Designing an antibody Fv against a bacterial pyridoxamine 5'-phosphate oxidase N-terminal domain-containing protein

This site asks a binder to accommodate long, positively charged arginines and lysine alongside small hydrophobic patches and exposed backbone, spread over strands, loops and a helix. Every effect on binding described here, like every structure, comes from computation rather than experiment.

Target: MRLKKPLERLFERERVCRVATAGLRGMPHLVPVCQVVAEGKIYFASGNDGRKALNLAANPRIAVTIDLYSDDWTHVKGVMVQGRARLHASGPRFRKIRALLYRKYPQYPREAALDESDSVVVEVTPTRVFTWGLGEPP

Starting Fv: VH: EVQLQQSGAELVKPGASVKISCKASGYTFKKRLMNWVKQSRGKSLEWIGYILVADGVTNYNQRFKGKATLTVDKSSSTAYIQLNSLTSEDSAVYYCARNPELTPSGLDYWGQGTSVTVSS VL: DIVMTQTTSSLSASLGDRVTISCRASQDIFNFLNWYQQKPDGTVKLLLYYASELQSGVPSRFSGSGSGTDYSLTISNLEPEDIATYYCQQSFDLTPTFGGGTKLEIK

Folding the sequences together gives this model.
């Protein structure tokens, strides 16, 4: 499935989302990532031997969340996406998403360059989407 | 070139165990999943399980839990399946097959298959 | 488990023909669908993955299509080496499953 346009805009505007991964029997791993959206899918980068990549190699199920907290609790909102991951270590998809990440985060090429020798691009195909508070004005 | 070379055919008695090897070459063995697939005569392919070589984590088809045990020897680039408490229903061809690096997807290279015959 | 159904168990066609083999999943598999060729000698080869992506070294006369629950493999310009059984397989969930196979015979 593809993310609906309002959710694509939310993931594109937000600087960070949180991703949850787990190996088949391992402890949950939950960390922030820098994300981009393309074609209704969520993308982020990872080290190719990092915990996220190892977890997804054995168990490609992933959850992704963004929350928008407010001290006025009638305005709290967010999204949780459950999805299926695909890992791109090279090729046109890797290069396209690297370019999108470099545009959204100019820090990447300077401080954490993405290279086929040490990085993967994670492609998240949404399978279920849960929202709260969306539909309220910003 | 990628190759998966399996051990030879096995003729065994009911109740015995058998261990089939799958030697990998032509790629970085420790970064991939290794899968095992069963095919009984005249039947479809049936997935048994996979092992993530890097850390030995396994995922089994529920139908094969207790029947099959998957292991690896990283130093020899060899994967193994052990089948226990054999019955005539275990007579089949057993294949090893790998996934692409760090991507659970299609099984891009297959071994030649190992025939197991359980005779009573 | 996700059930993969190939309703056609065998198919006969002439050299040069175009054939289509169908595969249906019991739920959405989000294009995580693979196609395999098994030759009469038992040799198994990946043809397509992610529904329509062609594996390296596979002739371009093989193509895949579909989405959701309905997928198909098309072989154009049949050649003698295409005598085989063709299996679909979902790799969406943690228990991959195969279709029953479609045996292709050439007259």
């Amino acid at each position: 499935m593809r993310l609906k346009k309002p959710l694509e805009r939310l993931f594109e505007r937000e600087r960070v989302c949180r991703v949850a991964t787990a190996g088949l029997r391992g402890m949950p791993h939950l960390v922030p990532v820098c994300q981009v959206v393309a074609e209704g899918k969520i993308y982020f980068a990872s080290g190719n031997d990092g915990r996220k990549a190892l977890n997804l190699a054995a168990n490609p199920r992933i959850a992704v969340t963004i929350d928008l907290y407010s001290d006025d609790w009638t305005h709290v909102k967010g999204v949780m996406v459950q999805g299926r991951a695909r890992l791109h270590a090279s090729g046109p998809r890797f290069r396209k998403i690297r370019a999108l990440l470099y545009r959204k985060y100019p820090q990447y090429p300077r401080e954490a360059a993405l290279d086929e020798s040490d990085s993967v691009v994670v492609e998240v195909t949404p399978t279920r989407v849960f929202t709260w508070g969306l539909g309220e004005p910003p | 070139e990628v190759q998966l070379q399996q051990s030879g055919a096995e003729l065994v008695k009911p109740g015995a165990s058998v261990k089939i090897s799958c030697k990998a070459s032509g790629y970085t063995f420790k970064k991939r999943l290794m899968n095992w697939v069963k095919q009984s005569r005249g039947k479809s392919l049936e997935w048994i399980g996979y092992i993530l070589v890097a850390d030995g984590v396994t995922n089994y088809n529920q139908r094969f839990k207790g029947k099959a045990t998957l292991t690896v020897d990283k130093s020899s680039s060899t994967a193994y399946i052990q089948l226990n408490s054999l019955t005539s229903e275990d007579s089949a061809v057993y294949y090893c097959a790998r996934n692409p690096e760090l991507t659970p997807s299609g099984l891009d290279y297959w071994g030649q298959g190992t025939s197991v015959t359980v005779s009573s | 488990d996700i059930v993969m159904t190939q309703t056609t168990s065998s198919l006969s066609a002439s050299l040069g023909d175009r054939v289509t083999i169908s595969c249906r999943a019991s739920q959405d598999i989000f294009n995580f669908l693979n196609w395999y060729q098994q030759k009469p000698d038992g040799t198994v080869k990946l043809l397509l993955y992610y529904a329509s992506e062609l594996q390296s070294g596979v002739p371009s006369r093989f193509s895949g299509s579909g989405s959701g629950t309905d997928y198909s493999l098309t072989i154009s310009n049949l050649e003698p080496e295409d005598i085989a059984t063709y299996y679909c397989q979902q790799s969406f969930d943690l228990t991959p499953t195969f279709g029953g196979g479609t045996k292709l015979e050439i007259k």

Numbering is sequential along each chain. Antibody residues are marked heavy-chain or light-chain, and the contacts named for them are always target residues. Each mutant is built on, and compared with, the best so far, called the working design.

Mutant 1. Heavy-chain Y50K+T103E+P104M accompanies light-chain E53V. Heavy-chain Y50 hydrogen-bonds to the A58 backbone, T103 grazes R86 and L87, and P104 meets A57, P60 and R84; light-chain E53 pairs with R86. The combination greatly weakens predicted binding. No reliable complex emerges, so the replacements cannot be judged separately.

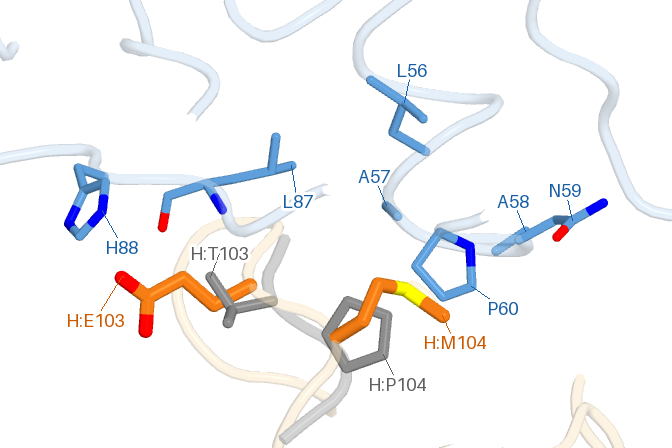
Heavy-chain P104M+T103E near target A57, P60 and L87, with old side chains gray, new ones orange and target residues blue. Dashes in these pictures mark polar contacts in a single prediction; the text counts only contacts that most of the models share.

Mutant 2. Heavy-chain T103I and light-chain F32N replace a threonine skimming R86 and L87 and a ring resting on R84. Computed binding falls far below the working design. The placement is uncertain, though losing aromatic cover for the arginine is a plausible cost.

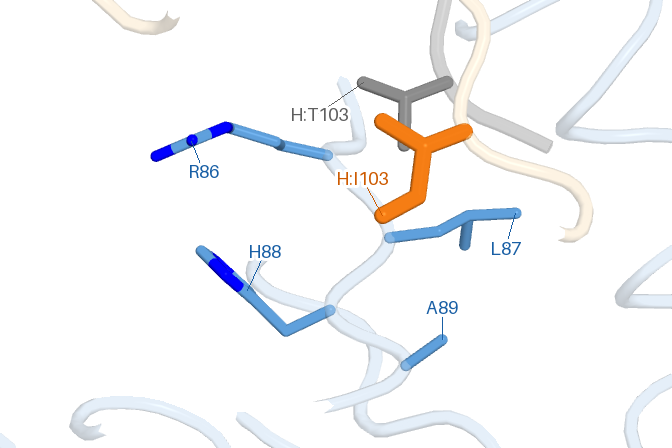
Heavy-chain T103I beside target R86 and L87.

Mutant 3. Light-chain F30L+F92M exchanges CDR-L1 and CDR-L3 rings, which lie against M1 and T127, and R84 and T127, respectively. This mutant will presumably bind much more weakly. It has no dependable model; flexible aliphatic chains may substitute poorly for flat rings here.

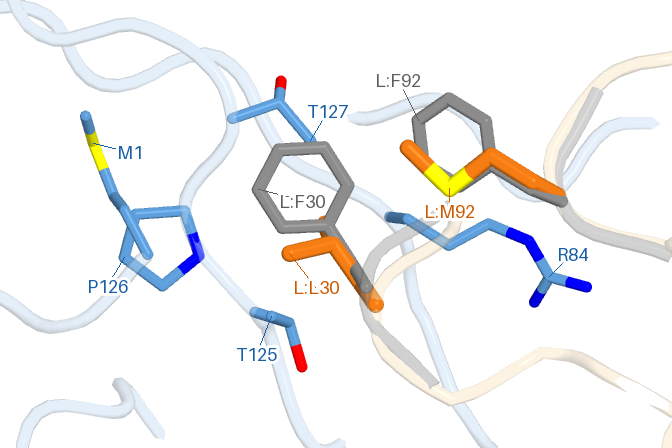
Light-chain F30L+F92M with target M1, R84 and T127.

Mutant 4. Light-chain F30V+Y50R shrinks the residue beside M1 and T127 and replaces a tyrosine that hydrogen-bonds to K41 and leans on R86. The pair sharply weakens modelled binding. The geometry is unresolved, but an arginine facing these basic residues could be repelled.

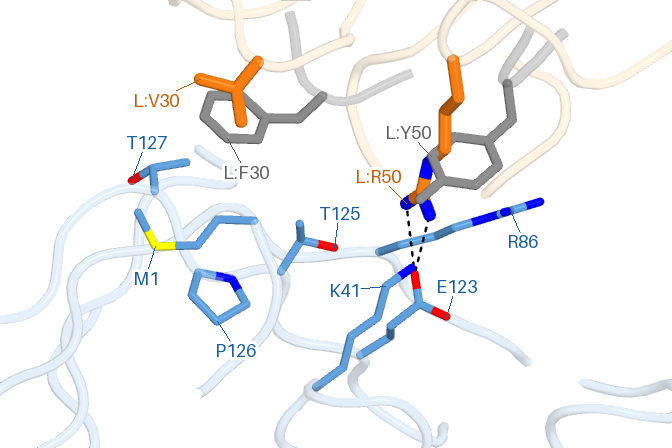
Light-chain Y50R+F30V near target K41, R86 and T127.

Mutant 5. Heavy-chain G56D+T103S alters a glycine without steady contact and the threonine grazing R86 and L87. Predicted binding improves, and this becomes the working design. Heavy-chain D56 only brushes R25 and S103 only brushes L87, but heavy-chain D55 gains a backbone hydrogen bond to R25 and a salt bridge with R51. The benefit may be indirect, through a repositioned CDR-H2.

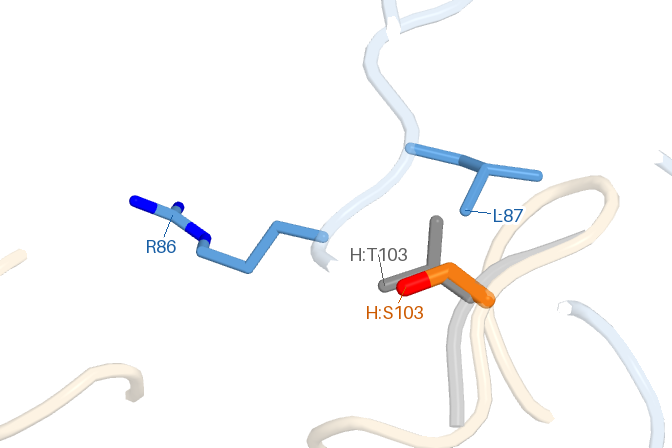
Heavy-chain T103S beside target R86 and L87.

Mutant 6. Heavy-chain L33F+P104L joins light-chain Y50S+S91D. Heavy-chain L33 skims A57 and P104 sits by P60 and R84; light-chain Y50 engages K41 and R86, and the S91 backbone bonds to R84. Much weaker binding is expected. No trustworthy arrangement results, perhaps because several established contacts are disturbed together.

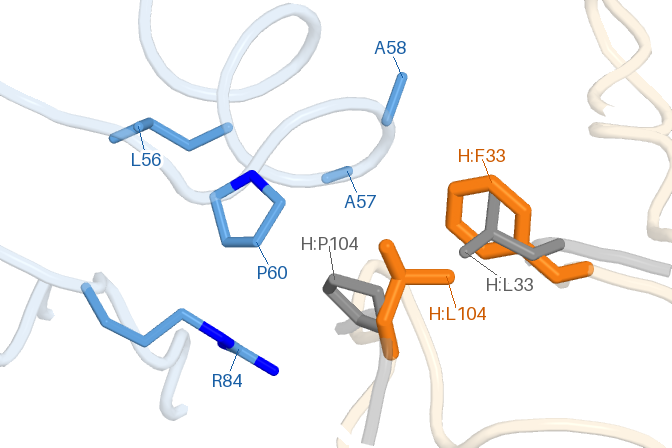
Heavy-chain P104L+L33F near target A57, P60 and R84.

Mutant 7. Heavy-chain D55E lengthens the acid that pairs with R25 and R51, while light-chain F92E replaces the ring against R84 and T127. Together they greatly weaken predicted binding. Without a credible complex the cause is open, although a carboxylate may be a poor exchange for the ring's broad surface.

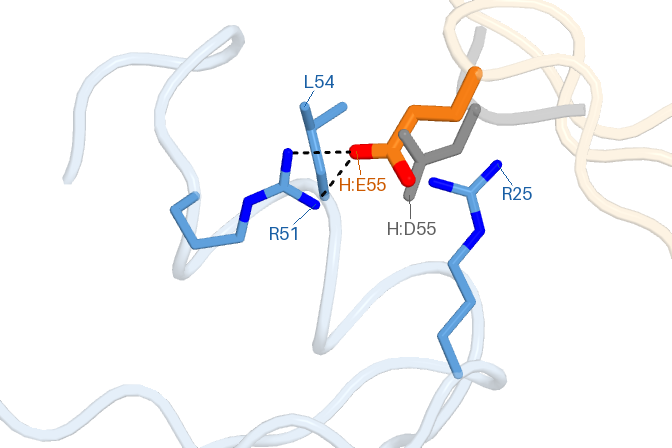
Heavy-chain D55E with target R25, R51 and L54.

Mutant 8. Heavy-chain V57A trims a contact with L24 and R25, and light-chain F32W enlarges the ring lying against R84 and R86. Computed binding is far weaker than in the working design. The placement is again doubtful; lost packing and crowding are both possible.

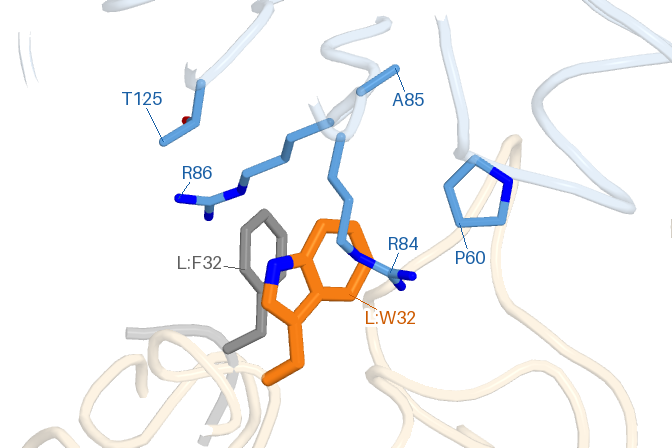
Light-chain F32W near target R84 and R86.

Mutant 9. Heavy-chain D55E, at the acid facing R25 and R51, comes with light-chain F30I, at the ring on T127. This mutant will presumably bind much more weakly. Heavy-chain E55 holds R51 but releases R25, light-chain I30 moves to R84 and T125, and heavy-chain P104 loses its backbone bond to R84. These changes suggest a shifted interface.

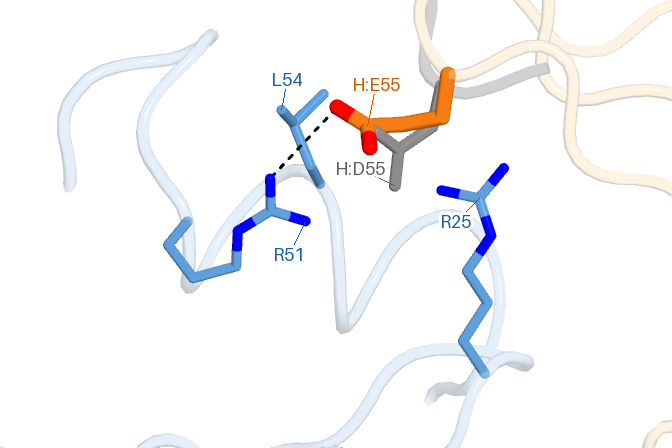
Heavy-chain D55E beside target R25 and R51.

Mutant 10. Heavy-chain L33Y and light-chain framework Y49I replace residues in marginal contact with A57 and R86, respectively. The pair greatly weakens modelled binding. Heavy-chain Y33 hydrogen-bonds to the A57 and A58 backbone, yet heavy-chain D55 loses its R25 hydrogen bond and R51 salt bridge, and P104 leaves P60. The larger residue may displace neighboring loops.

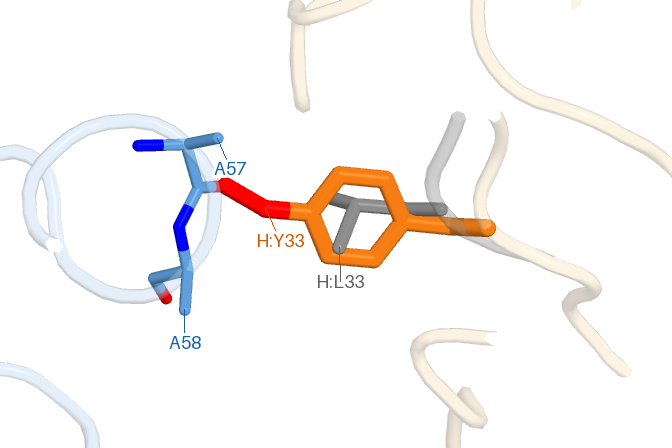
Heavy-chain L33Y with target A57 and A58.

Mutant 11. In heavy-chain L33V+T58P+L102F+S103A, the old L102 rests on N48 and A57, while L33, T58 and S103 graze A57, L24 and L87, respectively. Predicted binding drops far below the working design. Heavy-chain F102 reaches N48, L87 and V120, and V33 meets A57, but D55 loses its backbone bond to R25. Added hydrophobic contact apparently fails to compensate.

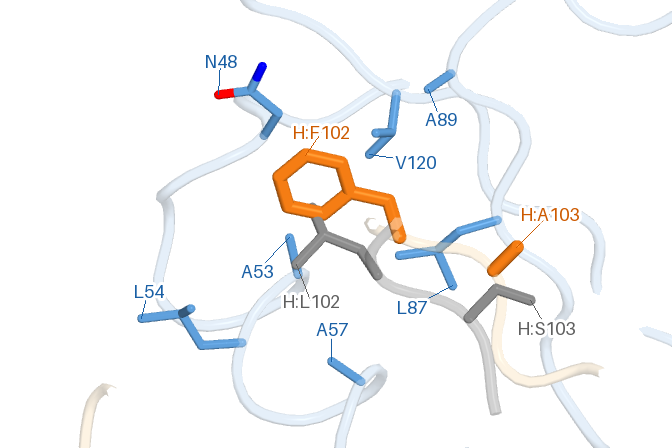
Heavy-chain L102F+S103A among target N48, L87 and V120.

Mutant 12. Heavy-chain Y50E replaces the hydrogen-bond donor to the A58 backbone, and light-chain F30Y adds a hydroxyl to the ring on T127. Much weaker binding is expected. Light-chain Y30 keeps T127, whereas heavy-chain E50 scarcely reaches A58. A carboxylate cannot donate that bond, making its loss the likelier cause.

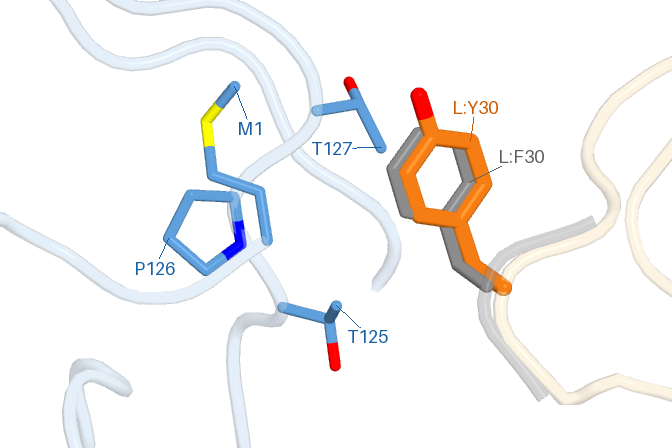
Light-chain F30Y beside target T127.

Mutant 13. Heavy-chain D55E, at the partner of R25 and R51, is combined with light-chain Y49T, where tyrosine skims R86. The pair strengthens predicted binding and becomes the working design. Heavy-chain E55 retains the R25 backbone bond and R51 salt bridge, gives up the R25 salt bridge and adds packing against L54; light-chain T49 remains peripheral. Extra reach may help, but mutants 7 and 9 show that the result depends on the accompanying replacement.

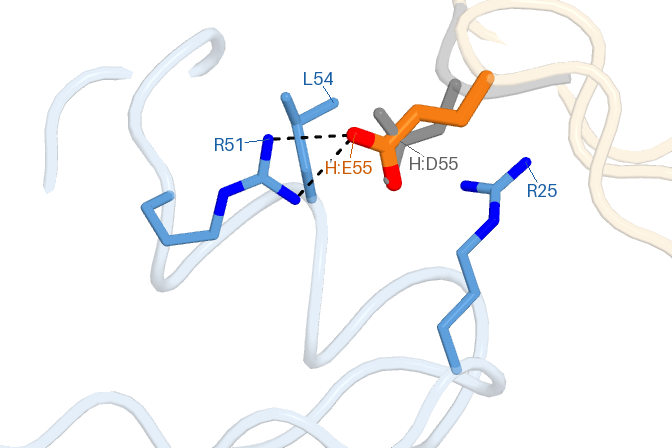
Heavy-chain D55E among target R25, R51 and L54.

Mutant 14. Heavy-chain L33N changes the leucine grazing A57, and light-chain S91T adds a methyl where the backbone bonds to R84. Computed binding is weaker than in the working design. Light-chain T91 keeps that bond and heavy-chain N33 gains one to the A57 backbone, but heavy-chain E55 loses its bond to R25, possibly the more valuable interaction.

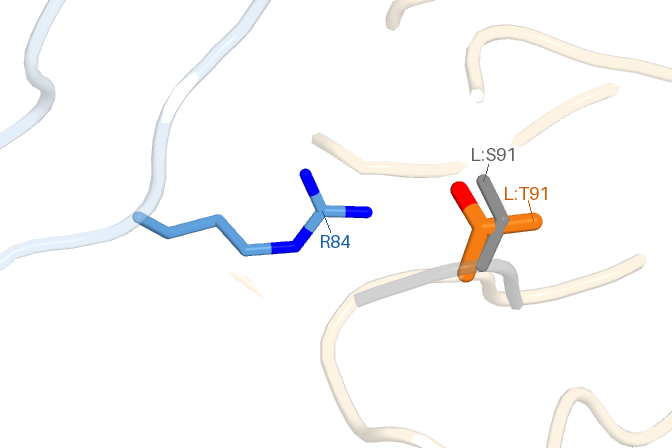
Light-chain S91T beside target R84.

Mutant 15. Heavy-chain T58V, at a residue skimming L24, accompanies light-chain F32I+F92L+L94F. Light-chain F32 covers R84 and R86, F92 covers R84 and T127, and L94 meets target N59 and R61. This mutant will presumably bind far more weakly. Light-chain F94 adds L24, but I32 loses R86, L92 loses T127 and its backbone bond to R84, and Y50 releases K41. Heavy-chain E55 also loses R25. Removing the rings probably loosens the fit around the arginines.

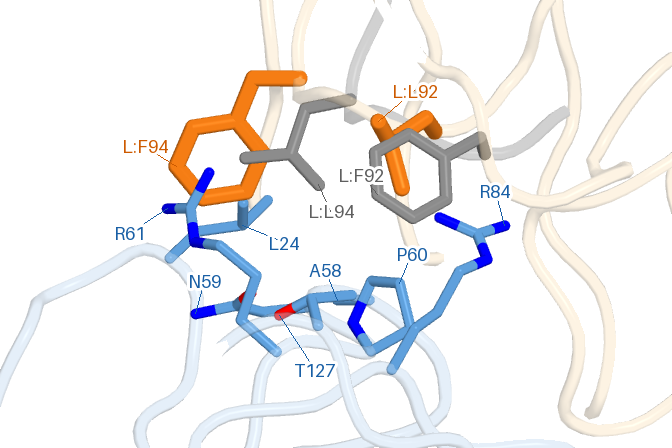
Light-chain L94F+F92L near target L24, R61, R84 and T127.

Mutant 16. Heavy-chain L52F+V53P+P100V joins light-chain F30H. Heavy-chain L52 touches A58, V53 and P100 make no steady contact, and light-chain F30 rests on T125 and T127. The combination strengthens predicted binding and is carried forward. Heavy-chain F52 spans L54, A57 and A58, while light-chain H30 keeps both threonines and hydrogen-bonds to the M1 backbone. In heavy-chain CDR-H3, E101 gains a salt bridge with R86 and S103 settles against A57 and L87, although L102 leaves N48 and P104 leaves A57. Broader packing and loop reshaping may both contribute; no replacement is isolated.

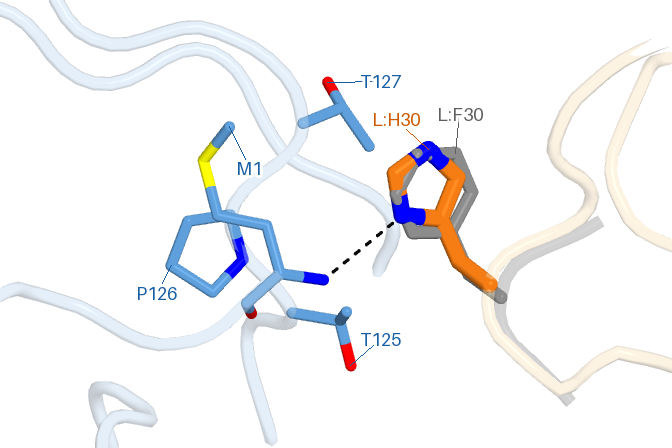
Light-chain F30H with target M1, T125 and T127.

Mutant 16 is the best design overall, with a confidently modelled interface and far better predicted binding than the start. It carries heavy-chain L52F+V53P+D55E+G56D+P100V+T103S and light-chain F30H+Y49T.

Final Fv: VH: EVQLQQSGAELVKPGASVKISCKASGYTFKKRLMNWVKQSRGKSLEWIGYIFPAEDVTNYNQRFKGKATLTVDKSSSTAYIQLNSLTSEDSAVYYCARNVELSPSGLDYWGQGTSVTVSS VL: DIVMTQTTSSLSASLGDRVTISCRASQDIHNFLNWYQQKPDGTVKLLLTYASELQSGVPSRFSGSGSGTDYSLTISNLEPEDIATYYCQQSFDLTPTFGGGTKLEIK

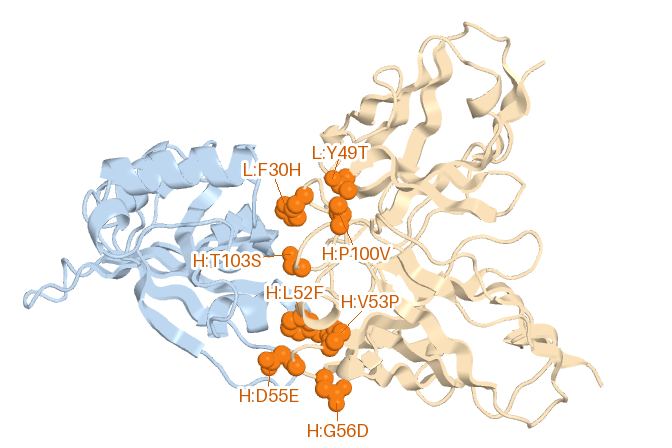
The final complex, with target pale blue, binder pale orange and side chains that differ from the start as orange spheres.

Around target R84 and R86, the predictions favor aromatic cover from light-chain F32, Y50 and F92, with acids at light-chain 53 and heavy-chain 101 pairing with R86. Backbone bonds from heavy-chain P104 and light-chain S91 and F92 hold R84. Target R25 and R51 suit an acidic CDR-H2, with heavy-chain E55 and D56 bonding to R25 through their backbones and E55 pairing with R51. Along target L54, A57 and A58, the favored design places a ring at heavy-chain 52, a tyrosine donor at 50 and a small serine at 103. Light-chain H30 offers both a ring for the threonines and a polar partner for M1.

The predictions discourage removing the light-chain rings, replacing heavy-chain Y50 or P104, and gaining contacts at heavy-chain 33 at the expense of the R25 bond. Because every mutant combines replacements, these preferences are firmer for the combinations than for any single residue.